# Mutating a minibinder against a bacterial four helix bundle protein

Target, a bacterial four helix bundle protein: MAGFKSFEDLQCWKKARKLRVFVSKQLIAKFPDNEKYNLTSQIRNSSRSVGNNIAEGFGRFHYQENIQFCRIGRGSLFETLDHGITASDEGYINDDILIELRIHHDKTLLVLNGYIKYLNEQKNT

Starting design, a 66-residue minibinder: MEPSKEQKELAEFIKEYVERLGGYFFFFGPNILIGVKNSAVKAEIERRIAKLSDEEKDLVIDELIN

In silico complex, binder last:
């Protein structure tokens, strides 16, 4: 217990945090004002949802509940990438910033999948 | 701080065998937890991880993610 204090120790949460900071500080700054209540709001919300669901799952008592929230968070991760691709299609962002988003997506997905596999193993042990 | 050659080689070994054998790696604080079905490969990875300080484990984690 003393060495296990918070969802903040989870690498997948740390990567989800970096993703949502990238979206809020770098990505949506490129979007036009007419997207304020559309694409901008959608990607802000989906990027925050990744870490939010990881944290909520961590607070759940059963492994299966935790896994289920992590899967929802994984869905929000892909939704965030899709919104970024939409921004590229509209010409709001260049290829370099879309590549940066893909890097955040790939790193977050890698460590989130590892966590889900670990939880499945613990559930079945 | 930069990982040693040995730490880079460990990260590459873990990546290769986890991907090849359909396993996972999971990180919690400084801890590296490995799931692979081949017991000999798992034991070798665990033996090499056990030699690392917490700081060295952090460097291996960074290599595995980046």
């Amino acid at each position: 217990m003393a060495g296990f204090k918070s969802f903040e120790d989870l690498q997948c949460w740390k990567k989800a945090r970096k993703l949502r900071v990238f979206v809020s500080k770098q990505l949506i700054a490129k979007f036009p004002d007419n997207e304020k209540y559309n694409l901008t709001s959608q990607i802000r919300n989906s990027s925050r949802s990744v870490g939010n669901n990881i944290a909520e799952g961590f607070g759940r008592f059963h492994y299966q509940e935790n896994i289920q929230f992590c899967r929802i968070g994984r869905g929000s991760l892909f939704e965030t990438l899709d919104h970024g691709i939409t921004a590229s299609d509209e010409g709001y962002i260049n290829d370099d910033i879309l590549i940066e988003l893909r890097i955040h997506h790939d790193k977050t997905l890698l460590v989130l999948n590892g966590y889900i596999k670990y939880l499945n193993e613990q559930k079945n042990t | 701080m930069e990982p040693s050659k040995e730490q880079k080689e460990l990260a590459e070994f873990i990546k290769e065998y986890v991907e090849r054998l359909g396993g996972y790696f999971f990180f919690f604080g400084p801890n590296i937890l490995i799931g692979v079905k081949n017991s000999a490969v798992k034991a070798e990875i665990e033996r090499r991880i056990a030699k690392l300080s917490d700081e060295e484990k952090d460097l291996v984690i960074d290599e595995l993610i980046n």

The site on the target combines an N-terminal stretch, from Phe4 to Lys15, with a helical face running from Lys107 to Glu121. The binder lays its first strand across this surface, presenting Tyr24, Phe25, Phe26 and Phe27, followed by Phe28. Its Gly29 forms a backbone hydrogen bond with target Asp9, and its last residues, Ile65 and Asn66, meet target Lys107.

All structures and effects here are predicted rather than measured, and real binding may differ. Each candidate is made from, and compared with, the working design, meaning the best so far.

## Candidate 1: Y24V

The predicted effect of Y24V is negative. Binder Tyr24 lies against target Lys117, Tyr118 and Glu121 and hydrogen-bonds to Glu121. With valine, the binder has no reliable placement. A short side chain without a hydroxyl probably cannot replace those contacts.

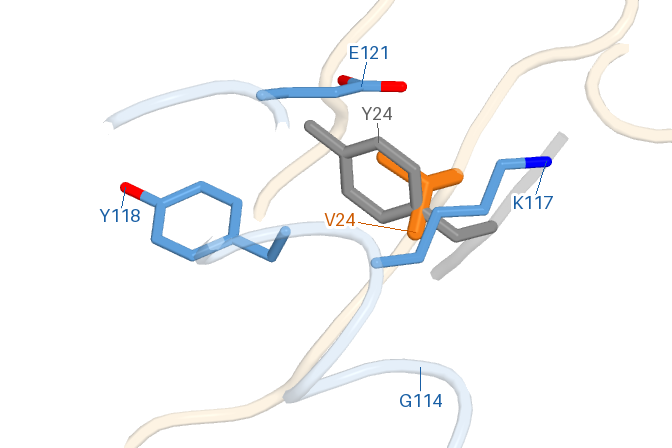
Y24V near target Gly114, Lys117, Tyr118 and Glu121, with the old side chain gray, the new one orange and target residues blue. Only one of the repeated predictions is pictured each time, with dashes for its possible hydrogen bonds; the text follows the consensus of the predictions, so the two can differ.

## Candidate 2: G35R

G35R is predicted to weaken binding greatly. Gly35, in the binder's second strand, only grazes target Glu121. Arginine could in principle pair with that carboxylate, but the modelled complex becomes uncertain, which suggests too little room for a large side chain.

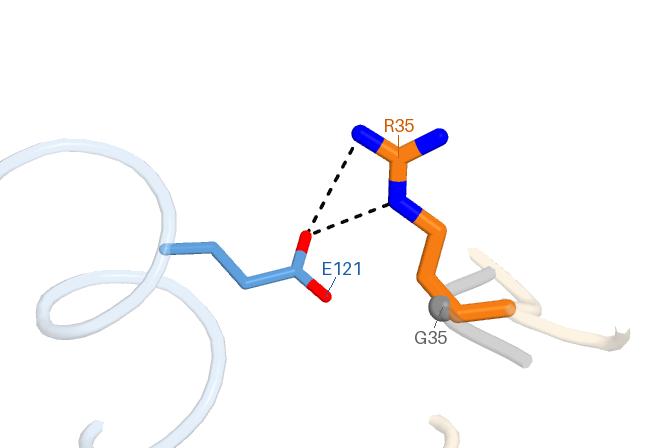
G35R beside target Glu121.

## Candidate 3: I65L

I65L has a strongly negative predicted effect. From the binder's third helix, Ile65 nestles among target Gln11, Lys15, Lys107 and Val111, whereas the leucine variant has no dependable fit. The two side chains match in size and are both hydrophobic, so the position of the branch may be what matters.

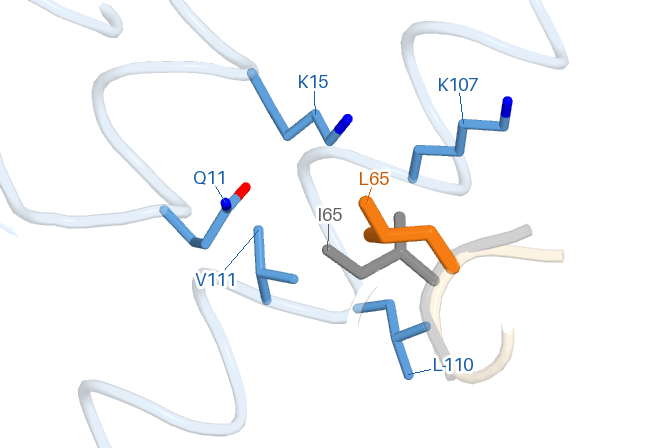
I65L laid onto the earlier design's pose, with target Gln11, Lys15, Lys107, Leu110 and Val111.

## Candidate 4: F28M

Predicted binding weakens with F28M. Phe28 ends the binder's first strand and contacts target Phe4, Asp9, Leu10 and Phe58. Methionine leaves the docking unsettled, perhaps because a flexible chain is a poor substitute for a flat ring in this partly aromatic patch.

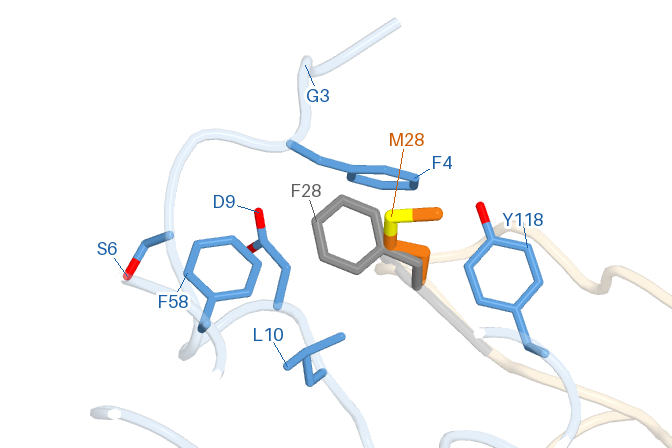
F28M among target Phe4, Asp9, Leu10 and Phe58.

## Candidate 5: F28L

For F28L, the predicted effect is strongly negative. The binder loses the ring that meets target Phe4, Leu10 and Phe58, and no trustworthy arrangement emerges. As with methionine, hydrophobic character alone appears insufficient.

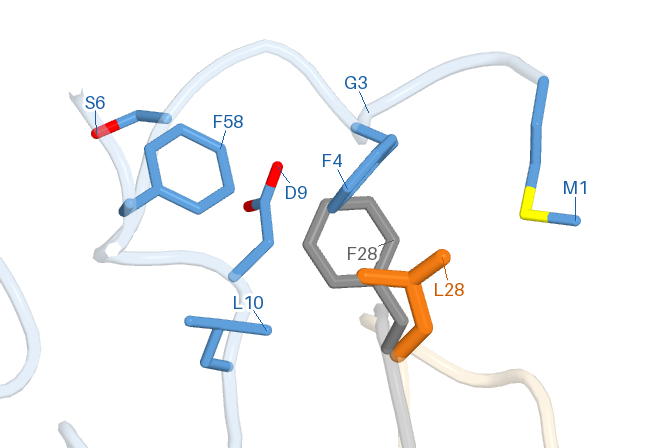
F28L with target Phe4, Ser6, Asp9, Leu10 and Phe58.

## Candidate 6: I61Y

I61Y is predicted to weaken binding. Ile61, in the binder's third helix, makes only slight contact with target Gln11, and the tyrosine variant cannot be placed with confidence. The larger ring may crowd this part of the interface.

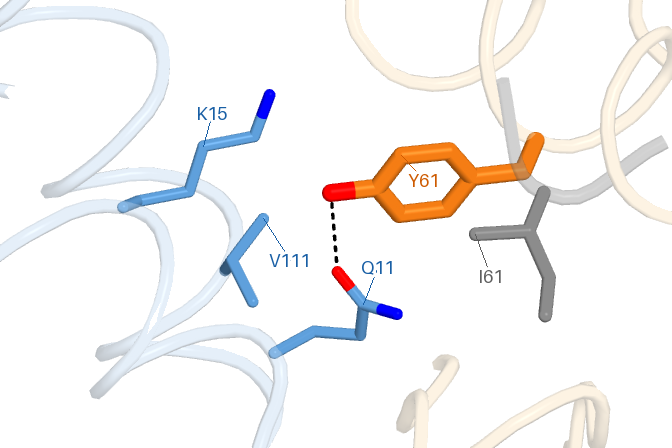
I61Y near target Gln11, Lys15 and Val111.

## Candidate 7: F28A

The prediction for F28A is negative. A methyl group presumably cannot span the space between target Phe4, Leu10 and Phe58 as the ring does, and the binding geometry becomes unclear. Alanine costs less than leucine, however, so lost volume is not the whole explanation.

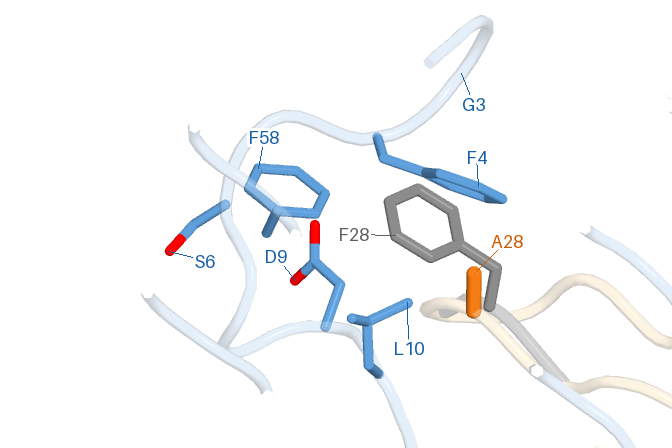
F28A facing target Phe4, Asp9, Leu10 and Phe58.

## Candidate 8: Y24R

Y24R is predicted to weaken binding sharply. Arginine might seem a natural partner for target Glu121, yet it yields no convincing complex. It gives up the ring that rests against target Tyr118 and could bring positive charge close to target Lys117, and either may contribute.

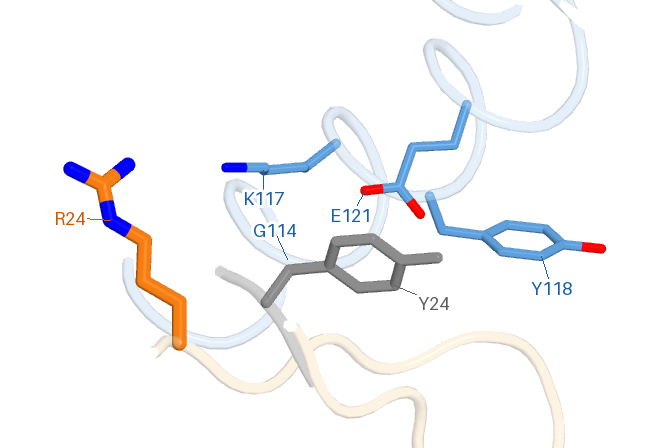
Y24R beside target Gly114, Lys117, Tyr118 and Glu121.

## Candidate 9: F27L

The predicted effect of F27L is positive, and this candidate becomes the working design. Like the phenylalanine, binder Leu27 contacts target Gln11 and Val111, but its backbone now also hydrogen-bonds to the Gln11 backbone. Binder Gly29 gains a backbone hydrogen bond to Gln11 as well.

In exchange, binder Phe28 loses target Phe58, and binder Ile65 loses target Gln11. The smaller side chain may let the strand settle into a better position for hydrogen bonding, outweighing those losses.

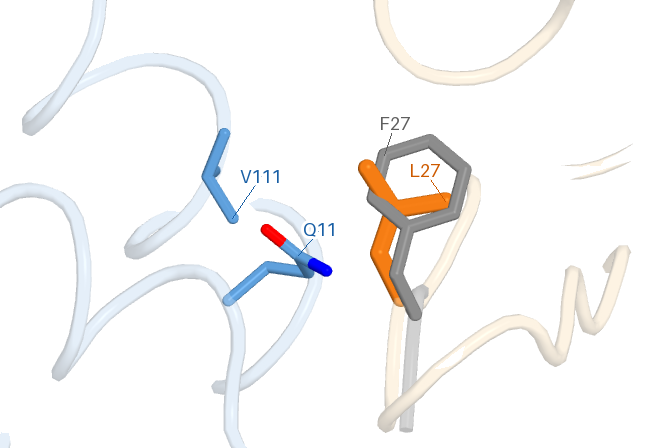
F27L against target Gln11 and Val111.

## Candidate 10: F28Y

F28Y is predicted to strengthen binding and joins F27L in the working design. Before the mutation, binder Phe28 rests on target Asp9 and Leu10. Tyrosine keeps both, adds target Phe4 and hydrogen-bonds to the backbone of target Lys5 and Ser6. Binder Phe26 also reaches Phe4. The hydroxyl probably anchors the target's N-terminal loop while the ring preserves the packing.

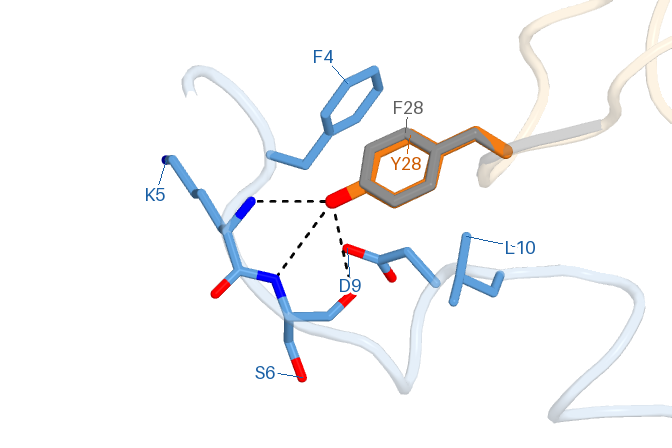
F28Y with target Phe4, Lys5, Ser6, Asp9 and Leu10.

## Candidate 11: Y28R

Y28R brings a large negative predicted effect. Arginine contacts target Asp9, Leu10 and Phe58, but loses Phe4 and the hydrogen bonds to Lys5 and Ser6. Binder Phe26 also parts from target Phe4, and binder Gly29 loses its bond to target Gln11. Hydrogen-bond donors on a flexible chain apparently cannot stand in for a hydroxyl on a rigid ring.

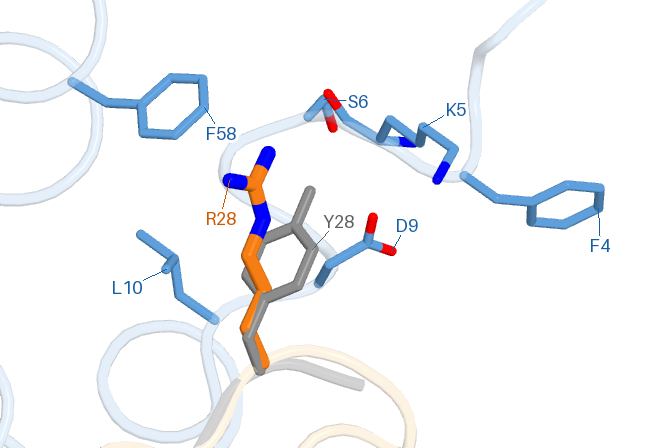
Y28R among target Phe4, Lys5, Ser6, Asp9, Leu10 and Phe58.

## Candidate 12: F25I

The predicted effect of F25I is neutral, so the working design keeps Phe25. That ring leans on target Leu110, whereas isoleucine just brushes target Gly114 and Tyr115. Binder Tyr24 loses its hydrogen bond to target Glu121, and binder Leu27 loses target Val111. The contacts do not explain why these losses cost so little.

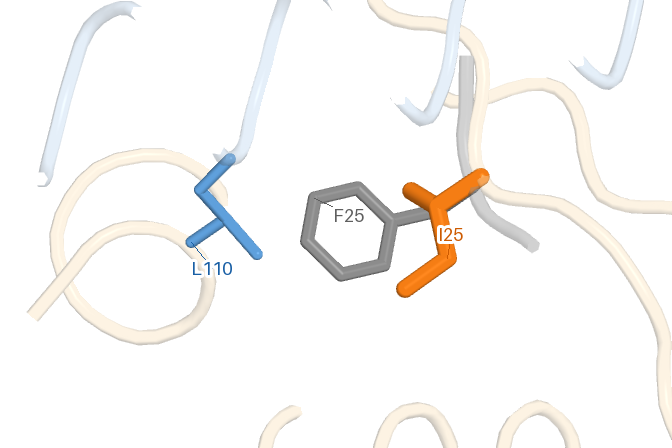
F25I next to target Leu110.

## Candidate 13: Y24R

On the F27L/F28Y background, Y24R is again predicted to weaken binding greatly. Tyrosine's fit against target Lys117, Tyr118 and Glu121 gives way to an ill-defined complex. The gains at the other end of the strand do not seem to make this ring dispensable.

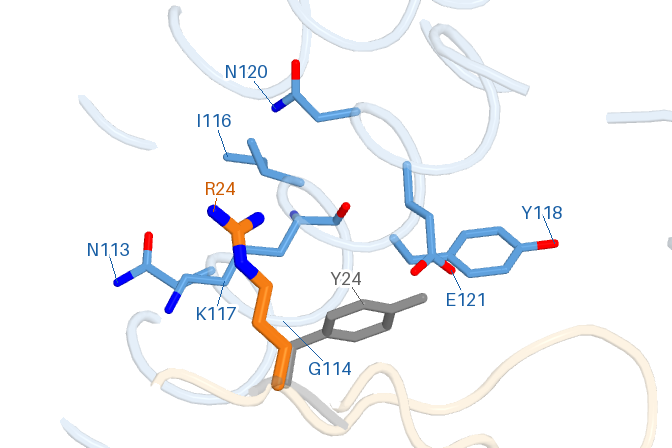
Y24R laid onto the earlier design's pose, near target Gly114, Lys117, Tyr118 and Glu121.

## Candidate 14: Y17A

Y17A has a positive predicted effect and is carried forward with F27L/F28Y. Position 17 lies in the binder's first helix, where neither tyrosine nor alanine makes lasting contact with the target. Interface contacts therefore do not explain the gain. Alanine favors helices, so an effect on the binder's own fold is possible.

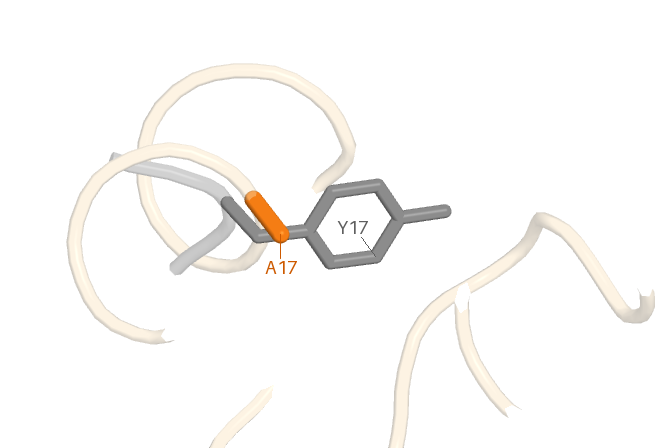
Y17A, with no target residue close enough to be drawn.

## Candidate 15: L64H

Predicted binding weakens sharply with L64H. Leu64, in the binder's third helix, only skims target Leu110, yet histidine leaves the binder's placement in doubt. So faint a contact hardly accounts for the drop. A polar ring may disturb how the helix sits against the rest of the binder.

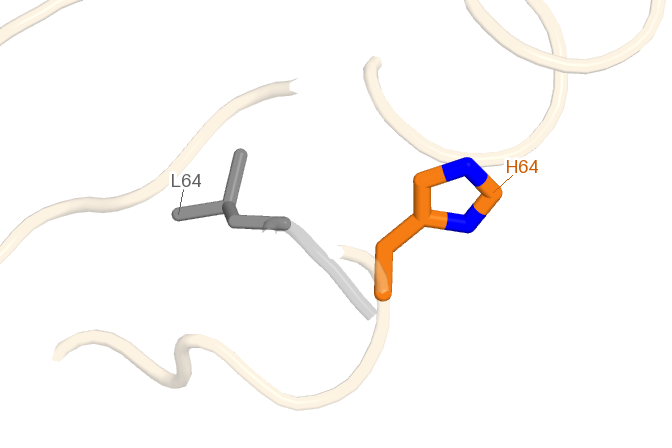
L64H, with no target residue near enough to appear.

## Candidate 16: Y28R

With Y17A now present, Y28R has a negative predicted effect. Arginine retains only target Asp9, giving up Phe4, Leu10 and the bonds to the Lys5 and Ser6 backbone. Binder Phe26 again loses target Phe4, supporting the idea that Tyr28 helps hold that loop against the strand.

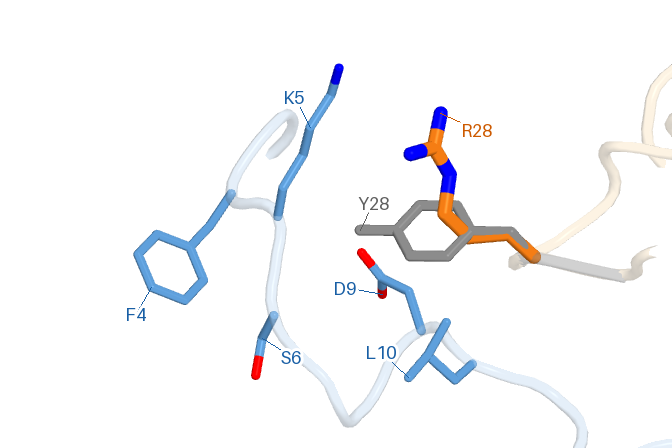
Y28R beside target Phe4, Lys5, Ser6, Asp9 and Leu10.

## Candidate 17: Y28V

Y28V is predicted to weaken binding. Valine still meets target Phe4 and Asp9, but it loses Leu10 and has no hydroxyl to offer the Lys5 and Ser6 backbone. Keeping the Phe4 contact seems insufficient without tyrosine's reach and polar tip.

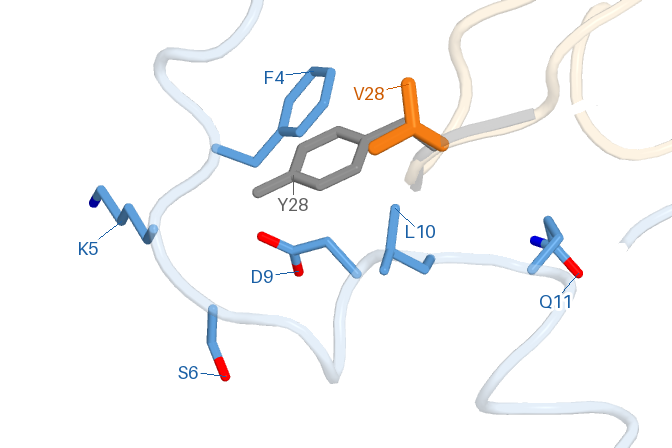
Y28V with target Phe4, Lys5, Ser6, Asp9, Leu10 and Gln11.

## Candidate 18: G35H

For G35H, the predicted effect is negative. Histidine, like glycine, makes only marginal contact with target Glu121, so the contacts offer no clear cause. Together with the arginine result, this suggests that the binder's second strand accommodates bulk poorly here.

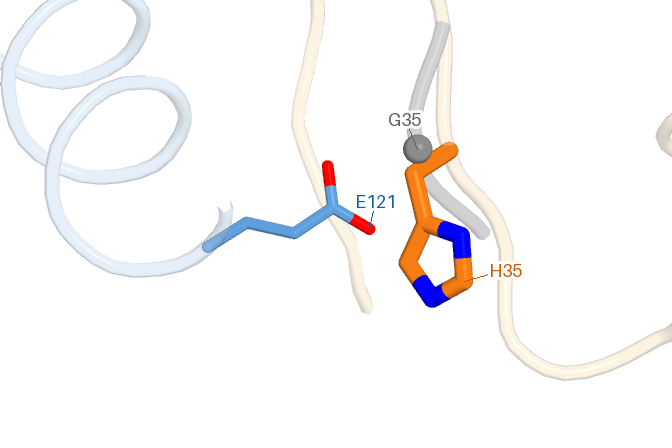
G35H near target Glu121.

## Candidate 19: L64I

L64I weakens predicted binding. Both side chains lie at the fringe of target Leu110, and no change in contact accounts for the difference. Isoleucine branches closer to the backbone and may, like histidine, suit this helical position less well than leucine.

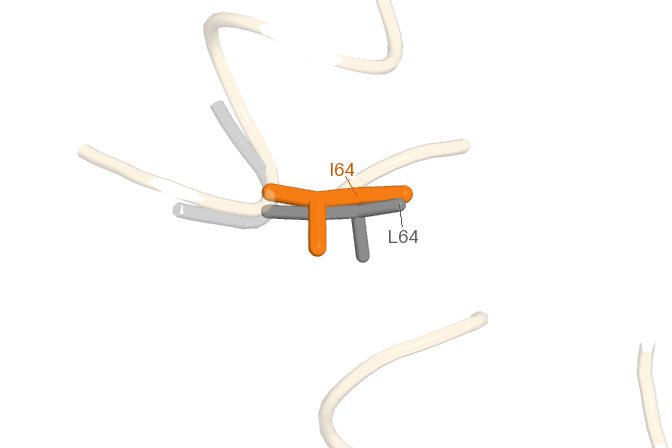
L64I, with no target residue close enough to show.

## The final design

The best design carries Y17A/F27L/F28Y: MEPSKEQKELAEFIKEAVERLGGYFFLYGPNILIGVKNSAVKAEIERRIAKLSDEEKDLVIDELIN

It ranks far above the starting design in the predictions, and its interface is modelled with confidence.

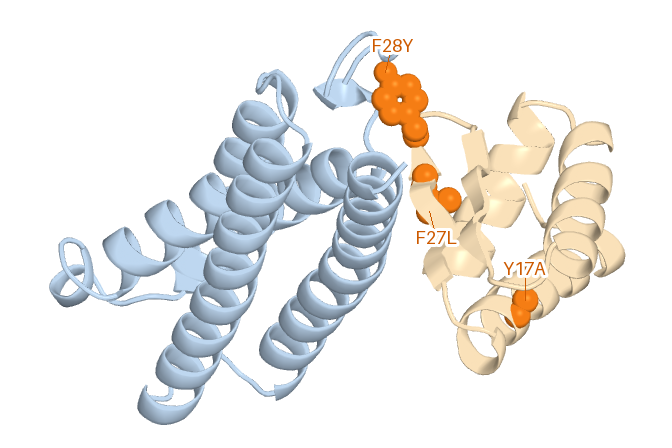
The whole final complex, with the target pale blue, the binder pale orange and the Y17A/F27L/F28Y side chains as orange spheres.

## What this target wants from a binder

The predictions favor a binder strand with a tyrosine near each end. Tyr24 covers target Lys117, Tyr118 and Glu121, while Tyr28 contacts target Phe4, Asp9 and Leu10 and hydrogen-bonds to the backbone of Lys5 and Ser6. Between them, Phe26 bridges the two halves of the site, touching target Phe4, Leu10, Tyr115 and Tyr118. Leucine is preferred to phenylalanine at binder position 27, where it accompanies added backbone hydrogen bonding to target Gln11. Position 25 is more tolerant, accepting phenylalanine or isoleucine.

On the binder's third helix, the favored side chains are aliphatic and specific in shape: Ile61 against target Gln11, leucine at 64, and Ile65 against target Lys15, Lys107 and Val111. Away from the main contacts, the binder fares best with alanine at 17 and glycine at 35.

The predictions argue against replacing the rings at binder positions 24 and 28 with aliphatic side chains or arginine, even with an acidic target residue nearby. They also disfavor added bulk at 35 or 61, histidine at 64, and swaps between leucine and isoleucine at 64 or 65.